# Editing a nanobody against a Kyanoviridae Fe2OG dioxygenase domain

The surface covered by this nanobody was made mostly of β-strands, along with neighbouring loops and a small part of a helix. It belonged to an Fe2OG dioxygenase domain-containing protein from Kyanoviridae. All structures and binding effects described here were computed, and none was measured.

Target sequence: MIHDPEFSELIAKMQEKVGAKECYRARCDMTLYNPKGYRHDFHTDAKQPHRVCIYYVNDSDGDTIIMGEDNSIHRVTPKANKMITFNGKHLHTGHSPQLHKCRILINANYSLN

Starting nanobody (VHH): QVQLQESGGGLVQAGGSLRLSCATSTHLKSTDTMAWFRQAPGKEREFVAVLDFGQGSTDYANSVKNRFTISRDNAKNTVYLQMNSLKPEDTAVYYCAALRGPLITTDYDDYDNWGQGTQVTVSS

Here is the predicted structure of the unmutated complex.
């Protein structure tokens, strides 16, 4: 699963785009097709203040779901090469794809400053 | 429902500057995101700049980085795009767009509140 110079280069590009001084962690997530649909529990990635940056590797129908301050729901449809960012204080989750084989993304947590 | 109205477009010679304004119908919240997009004749609408009202984070298209600055004036419910060192390639209709929520995105499809646009023409 690892590894390679391309992953590190992407994390550095994402960090530069958001203007962050520090990357706290980064991971690649893959969620497989599920015909019944499955949504993971809402969470934050870390307790310390951070920003979340998600880069989508492929088109999928496994939406990212972000909860606003008034319990409003904001859905993001994955598209290849799309990047989003949001304050890590917001609860979020993902849905398994029901029309695509997988949903692959890079999730990085960066400093706010 | 945010109503948006752009102004400040016009004709300018290459190397010149313009400042676009986007007036909003309501005070923008710390969870709102505002962006500028542009559309040249025969091309798709493309991302220019985005501003997150919570942390003040910004992002820019590579083609305008270091020449354009997005900013806000909360007292006037207005978002600005300062455009310096303008080039003929910057000629387009410029649109402001708003998204209610904490999402910073460069994807046109994520924005559901749009102004009517203002024309910027840069002559050589």
């Amino acid at each position: 699963m690892i590894h390679d110079p391309e992953f590190s280069e992407l994390i550095a590009k994402m960090q530069e785009k958001v203007g962050a001084k520090e990357c706290y962690r980064a991971r690649c997530d893959m969620t497989l097709y599920n015909p019944k649909g499955y949504r993971h529990d809402f969470h934050t990635d870390a307790k310390q203040p951070h920003r979340v940056c998600i880069y989508y590797v492929n088109d999928s129908d496994g939406d990212t779901i972000i909860m606003g301050e008034d319990n409003s729901i904001h859905r993001v449809t994955p598209k290849a090469n799309k990047m989003i960012t949001f304050n890590g204080k917001h609860l979020h989750t993902g849905h398994s794809p029901q029309l695509h084989k997988c949903r692959i993304l890079i999730n990085a947590n960066y400093s706010l400053n | 429902q945010v109503q948006l109205q752009e102004s400040g477009g016009g004709l300018v010679q290459a190397g010149g500057s313009l400042r676009l304004s986007c007036a909003t119908s309501t005070h923008l919240k710390s969870t709102d995101t505002m962006a500028w997009f542009r559309q040249a004749p025969g091309k798709e609408r493309e991302f220019v700049a985005v501003l997150d009202f919570g942390q003040g984070s910004t992002d820019y298209a590579n083609s305008v980085k270091n020449r354009f600055t997005i900013s806000r004036d909360n007292a006037k419910n207005t978002v600005y795009l300062q455009m310096n060192s303008l080039k003929p390639e910057d000629t387009a209709v410029y649109y402001c767009a708003a998204l209610r929520g904490p999402l910073i995105t460069t994807d046109y499809d994520d924005y559901d509140n749009w102004g009517q646009g203002t024309q910027v023409t840069v002559s050589s």

Residues are numbered sequentially along each chain, without an antibody numbering scheme. In the starting model, the binder's CDR3 lay along the target's strands, where binder I104 made a backbone-to-backbone hydrogen bond with target T85. CDR2 reached target K17 and R51, and CDR1 touched target E69.

Each variant carried one edit to the working design, meaning the best design up to that point, and was compared with it.

## 1. S30K in CDR1

The prediction was that S30K left binding about unchanged. Neither the binder's original serine nor the lysine kept up a contact with the target. A longer, positively charged side chain probably had little to offer without a partner. The starting nanobody remained the working design.

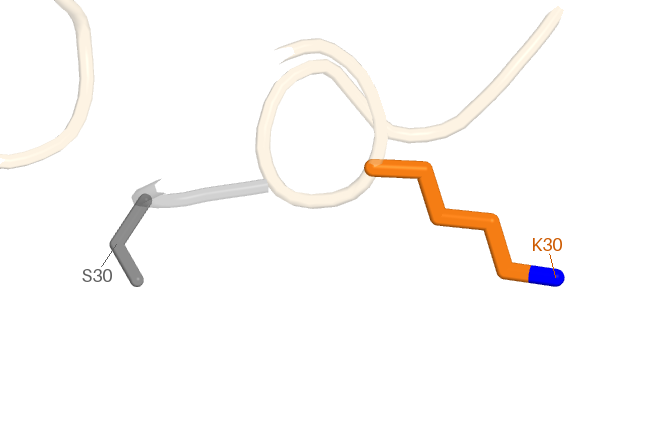
S30K, with the old binder laid onto the new pose and no target residue near enough to draw; close-ups show the old side chain in gray, the new one in orange and target residues in blue. The close-ups each come from a single predicted structure, whose polar contacts are dashed; the discussion ignores those that don't recur across predictions.

## 2. T31S in CDR1

T31S: no real change in predicted binding. Binder T31 had rested against target E69, whereas serine, which lacks threonine's methyl group, made no lasting contact. The loss had no evident cost, suggesting that this touch contributed little. Threonine was retained.

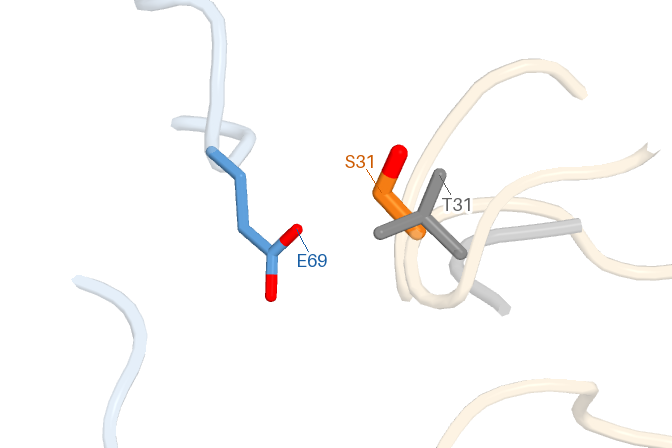
T31S, shown with target E69.

## 3. L103F in CDR3

The complex between the target and the L103F variant was predicted to hold together far more tightly than that of the working design. The binder's leucine had lain against target V76 and I84. Phenylalanine kept those contacts and also reached I66 and F86.

These residues form a hydrophobic patch on the target's strands. A broad aromatic ring can bury more nonpolar surface than leucine, and the likely explanation was that it covered a patch that leucine had only partly occupied. The L103F variant became the working design.

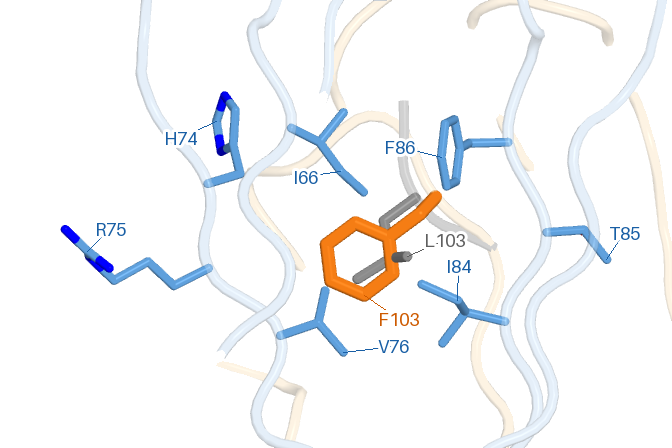
L103F among target I66, H74, R75, V76, I84, T85 and F86.

## 4. S30K in CDR1, alongside F103

In this S30K variant, the modelled bond with the target was about as strong as in the working design. With F103 in place, binder S30 had formed a hydrogen bond to target E69. Lysine only grazed that glutamate and made no salt bridge, despite their opposite charges. The serine's hydrogen bond therefore seemed dispensable, and the edit was not kept.

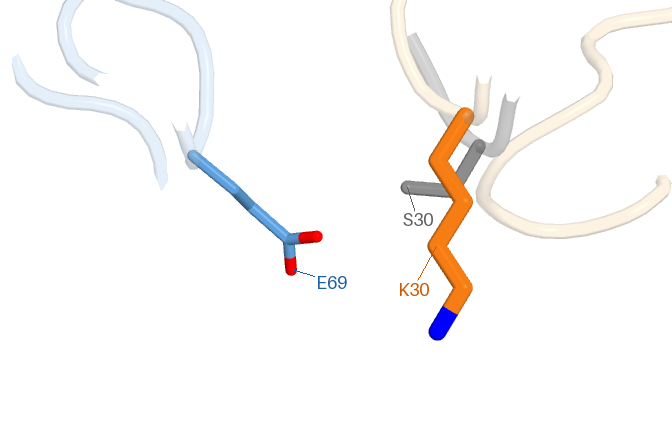
S30K beside target E69.

## 5. D107N in CDR3

D107N was expected to weaken binding. Binder D107 had formed salt bridges with target K79 and K82. Asparagine still leaned against K82, but the salt bridges were gone.

Aspartate and asparagine are close in size and shape, so this edit mainly changed the charge. The result suggested that the target's lysines favored a negative partner over a merely polar one. Aspartate stayed.

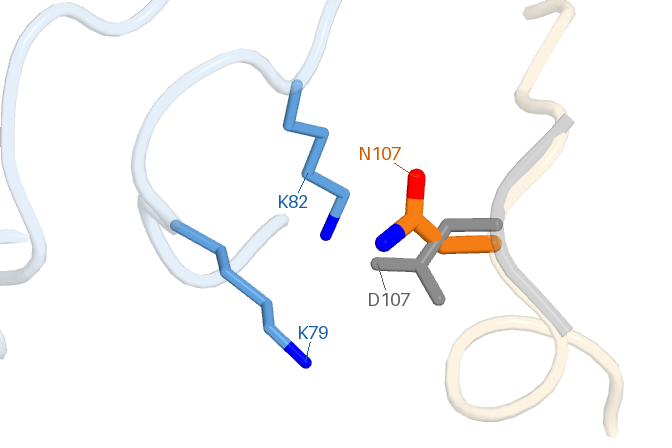
D107N with target K79 and K82.

## 6. P102L in CDR3

P102L: a worse binder, by prediction. Binder P102 had nestled against target H74 and H90. Leucine touched the same histidines and extended to I66, while the hydrogen bond between binder S30 and target E69 disappeared.

The added hydrophobic contact did not translate into a gain. Proline's ring restricts the backbone, so one possibility was that it held CDR3 in a shape suited to the target, which leucine could not do as well. The edit was dropped.

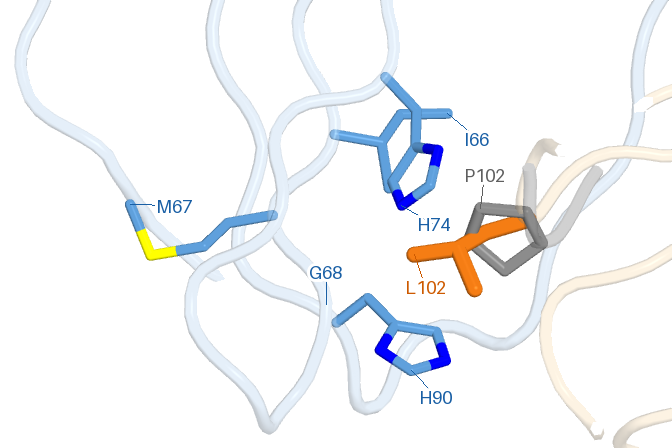
P102L with target I66, M67, G68, H74 and H90.

## 7. R100H in CDR3

The R100H variant was computed to bind the target about as tightly as the working design. Binder R100 had hydrogen-bonded to target H74 through its own backbone, and histidine did the same. A main-chain contact can survive a change of side chain, which probably explained the tolerance.

The hydrogen bond from binder S30 to target E69 vanished here too, without an evident penalty, so its loss was unlikely to explain the P102L result. Arginine was retained.

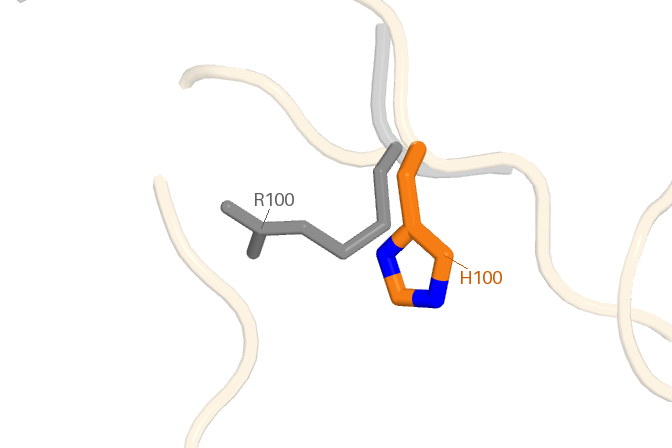
R100H, with no target residue close enough to be drawn.

## 8. T106E in CDR3

In the T106E variant, the predicted bond with the target was stronger than in the working design. Binder T106 had made no persistent contact. Glutamate, longer and negatively charged, formed a salt bridge with K17 on the target's helix.

The new charge pair was the likely source of the gain, which came even though binder S30 again lost its hydrogen bond to target E69. The working design now carried L103F and T106E.

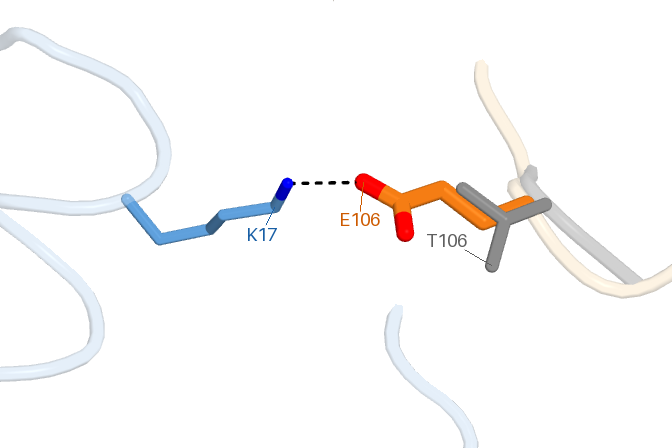
T106E with target K17.

## 9. P102N in CDR3

The expectation for P102N was weaker binding. The binder's asparagine stayed against target H90 and made a hydrogen bond to the backbone of target E69, but it gave up proline's contact with H74. Elsewhere, binder D107 settled against target K79.

A polar side chain must shed water to make such a hydrogen bond, so the net benefit can be small. Here it apparently did not make up for losing proline's fit or its backbone restraint. Proline stayed.

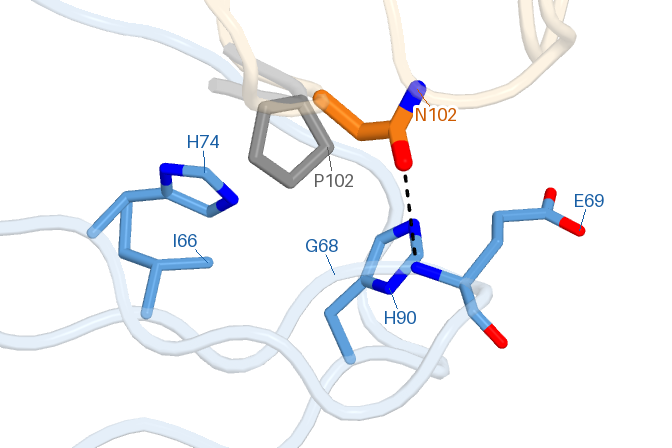
P102N with target I66, G68, E69, H74 and H90.

## 10. S30K in CDR1, alongside F103 and E106

S30K: essentially no change in computed binding. In this working design, binder S30 only brushed target E69, and lysine did no more. Placing a positive residue near a negative one had again failed to produce a salt bridge. The working design kept its serine.

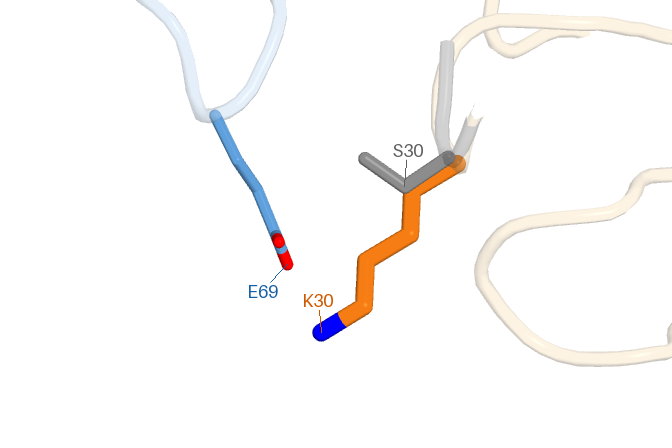
S30K and the nearby target residue E69.

## 11. F103L in CDR3

The complex with the F103L variant was predicted to be held far less tightly than that of the working design. Returning to leucine preserved the binder's contacts with target V76 and I84 but removed those with I66 and F86. Binder D107 came to rest against target K79, which evidently did not compensate.

This reversal mirrored the earlier large gain and showed that the predicted preference for phenylalanine persisted with E106 present. F103 was kept.

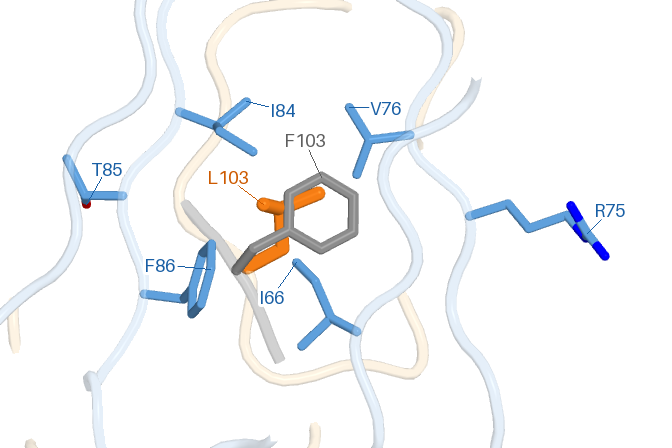
F103L among target I66, R75, V76, I84, T85 and F86.

## 12. T105D in CDR3

T105D was predicted to weaken binding greatly. Binder T105 had made only glancing contact with target K82, M83 and I84. Aspartate pressed against I84 and formed no salt bridge with K82.

The edit thus placed a charge against the hydrophobic patch that F103 covered. Partly burying a carboxylate without a partner is costly, which offered a plausible reason for the large loss. Even a residue with little contact could be sensitive to substitution. Threonine remained.

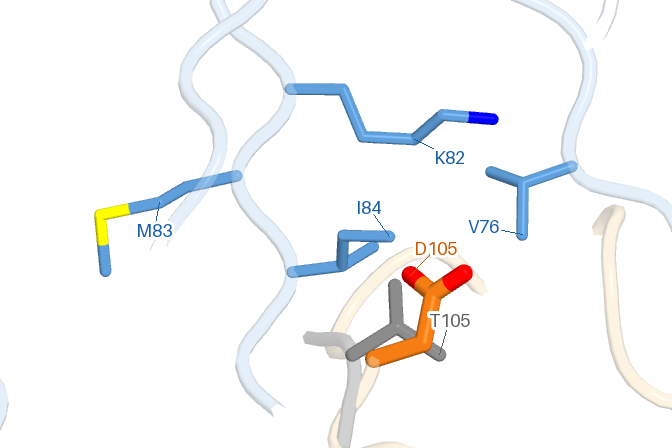
T105D with target V76, K82, M83 and I84.

## 13. F103I in CDR3

F103I: a poorer binder in the model. Isoleucine touched target I66, V76 and I84 but did not reach F86. Elsewhere, binder D107 gained contact with target K79.

The predicted loss was smaller than with leucine, which had missed both I66 and F86. Across these side chains, fuller coverage of the patch went with better predicted binding, although aromatic character could not be separated from size. Phenylalanine was retained.

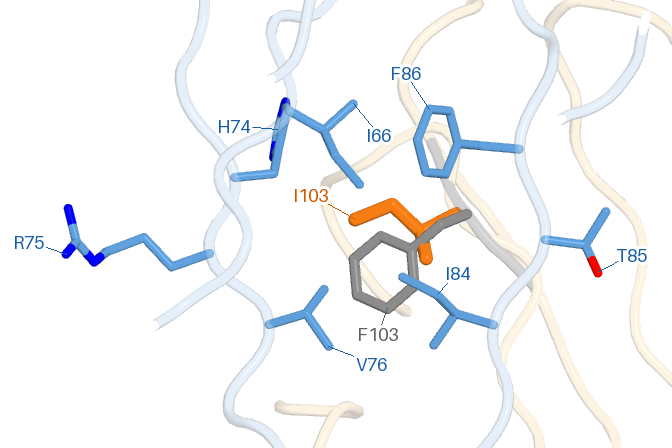
F103I among target I66, H74, R75, V76, I84, T85 and F86.

## 14. P102M in CDR3

The P102M variant was expected to bind the target less tightly than the working design. Methionine kept proline's contacts with target H74 and H90 and spread onto I66, M67 and G68. Binder D59 also moved against target K17.

The broader contact did not explain the decline. Leucine, asparagine and methionine differ considerably, but all lack proline's ring, so lost backbone restraint was a reasonable inference for their shared outcome. The working design was unchanged.

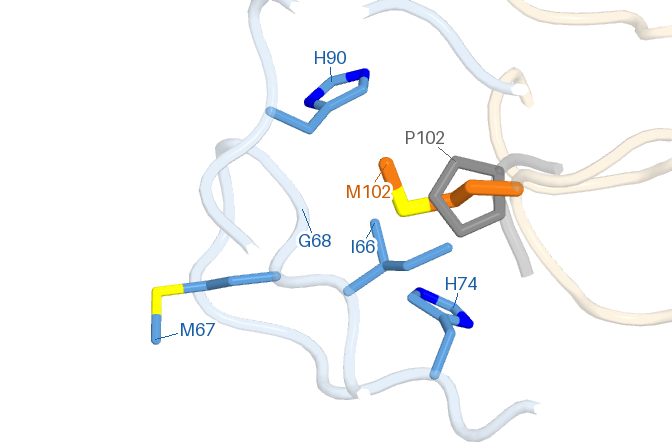
P102M with target I66, M67, G68, H74 and H90.

## 15. Q55D in CDR2

In the Q55D variant, the computed bond with the target was stronger than in the working design. Binder Q55 had lain against target N87 and hydrogen-bonded to it. Aspartate preserved both interactions and added a salt bridge with target R51. Binder S57 also regained the hydrogen bond to R51 seen in the starting model.

The likely advantage was that the arginine acquired a complementary charge at no cost to the N87 contact. Q55D joined L103F and T106E in the working design.

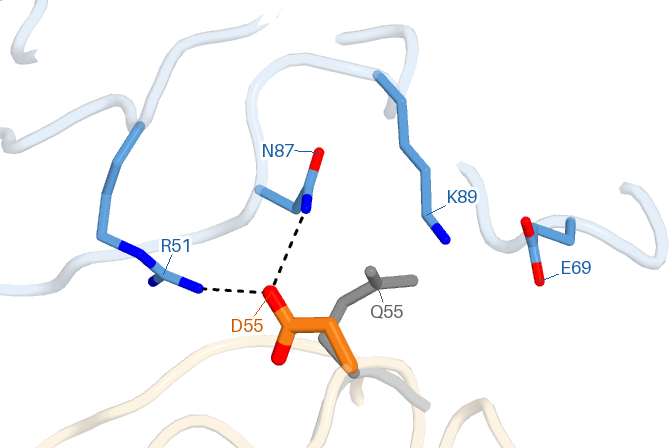
Q55D with target R51, E69, N87 and K89.

## 16. S30R in CDR1

The prediction for S30R was that binding stayed about the same. Binder S30 had only skimmed target E69. Arginine formed a salt bridge with it but also brought its positive charge close to target K89. Attraction and repulsion may have offset each other, or this position may simply have mattered little, as the lysine variants suggested. The edit was not carried forward.

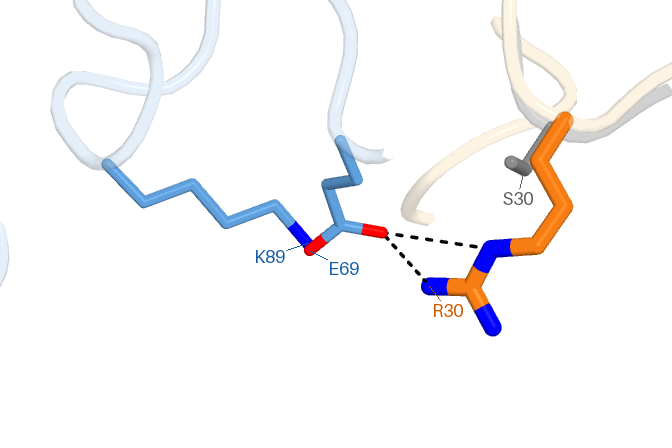
S30R with target E69 and K89.

## The final design

The best design overall carried Q55D, L103F and T106E. It was predicted to bind far better than the starting nanobody, and its interface was modelled with confidence.

Final nanobody: QVQLQESGGGLVQAGGSLRLSCATSTHLKSTDTMAWFRQAPGKEREFVAVLDFGDGSTDYANSVKNRFTISRDNAKNTVYLQMNSLKPEDTAVYYCAALRGPFITEDYDDYDNWGQGTQVTVSS

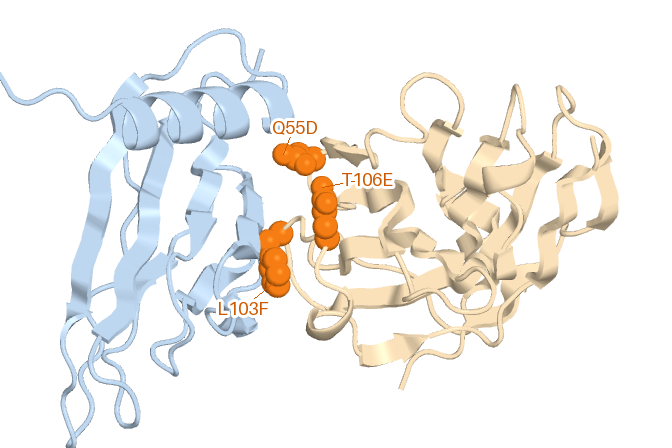
The whole final complex, with the target in pale blue, the binder in pale orange and the side chains that differ from the start as orange spheres.

## What the predictions favor against this target

The predictions favored a large hydrophobic side chain at binder position 103, where phenylalanine covered target I66, V76, I84 and F86 and outperformed leucine and isoleucine. Next to it, they favored proline at 102, against target H74 and H90. The binder's backbone also took part, with R100 hydrogen-bonding to target H74 and I104 to T85.

Around this core, they favored acidic side chains that could reach the target's positive charges: binder D55 for R51, E106 for K17, and D107 for K79 and K82. Binder D59, D109 and D110 made further salt bridges with K17, K79 and K82, respectively, but were never edited, so their contributions remained untested.

The changes to avoid were a smaller aliphatic residue at binder position 103, replacement of proline at 102, loss of the charge at 107, and aspartate at 105, where it met target I84 with no positive partner. The edits tried at binder positions 30, 31 and 100 made little predicted difference.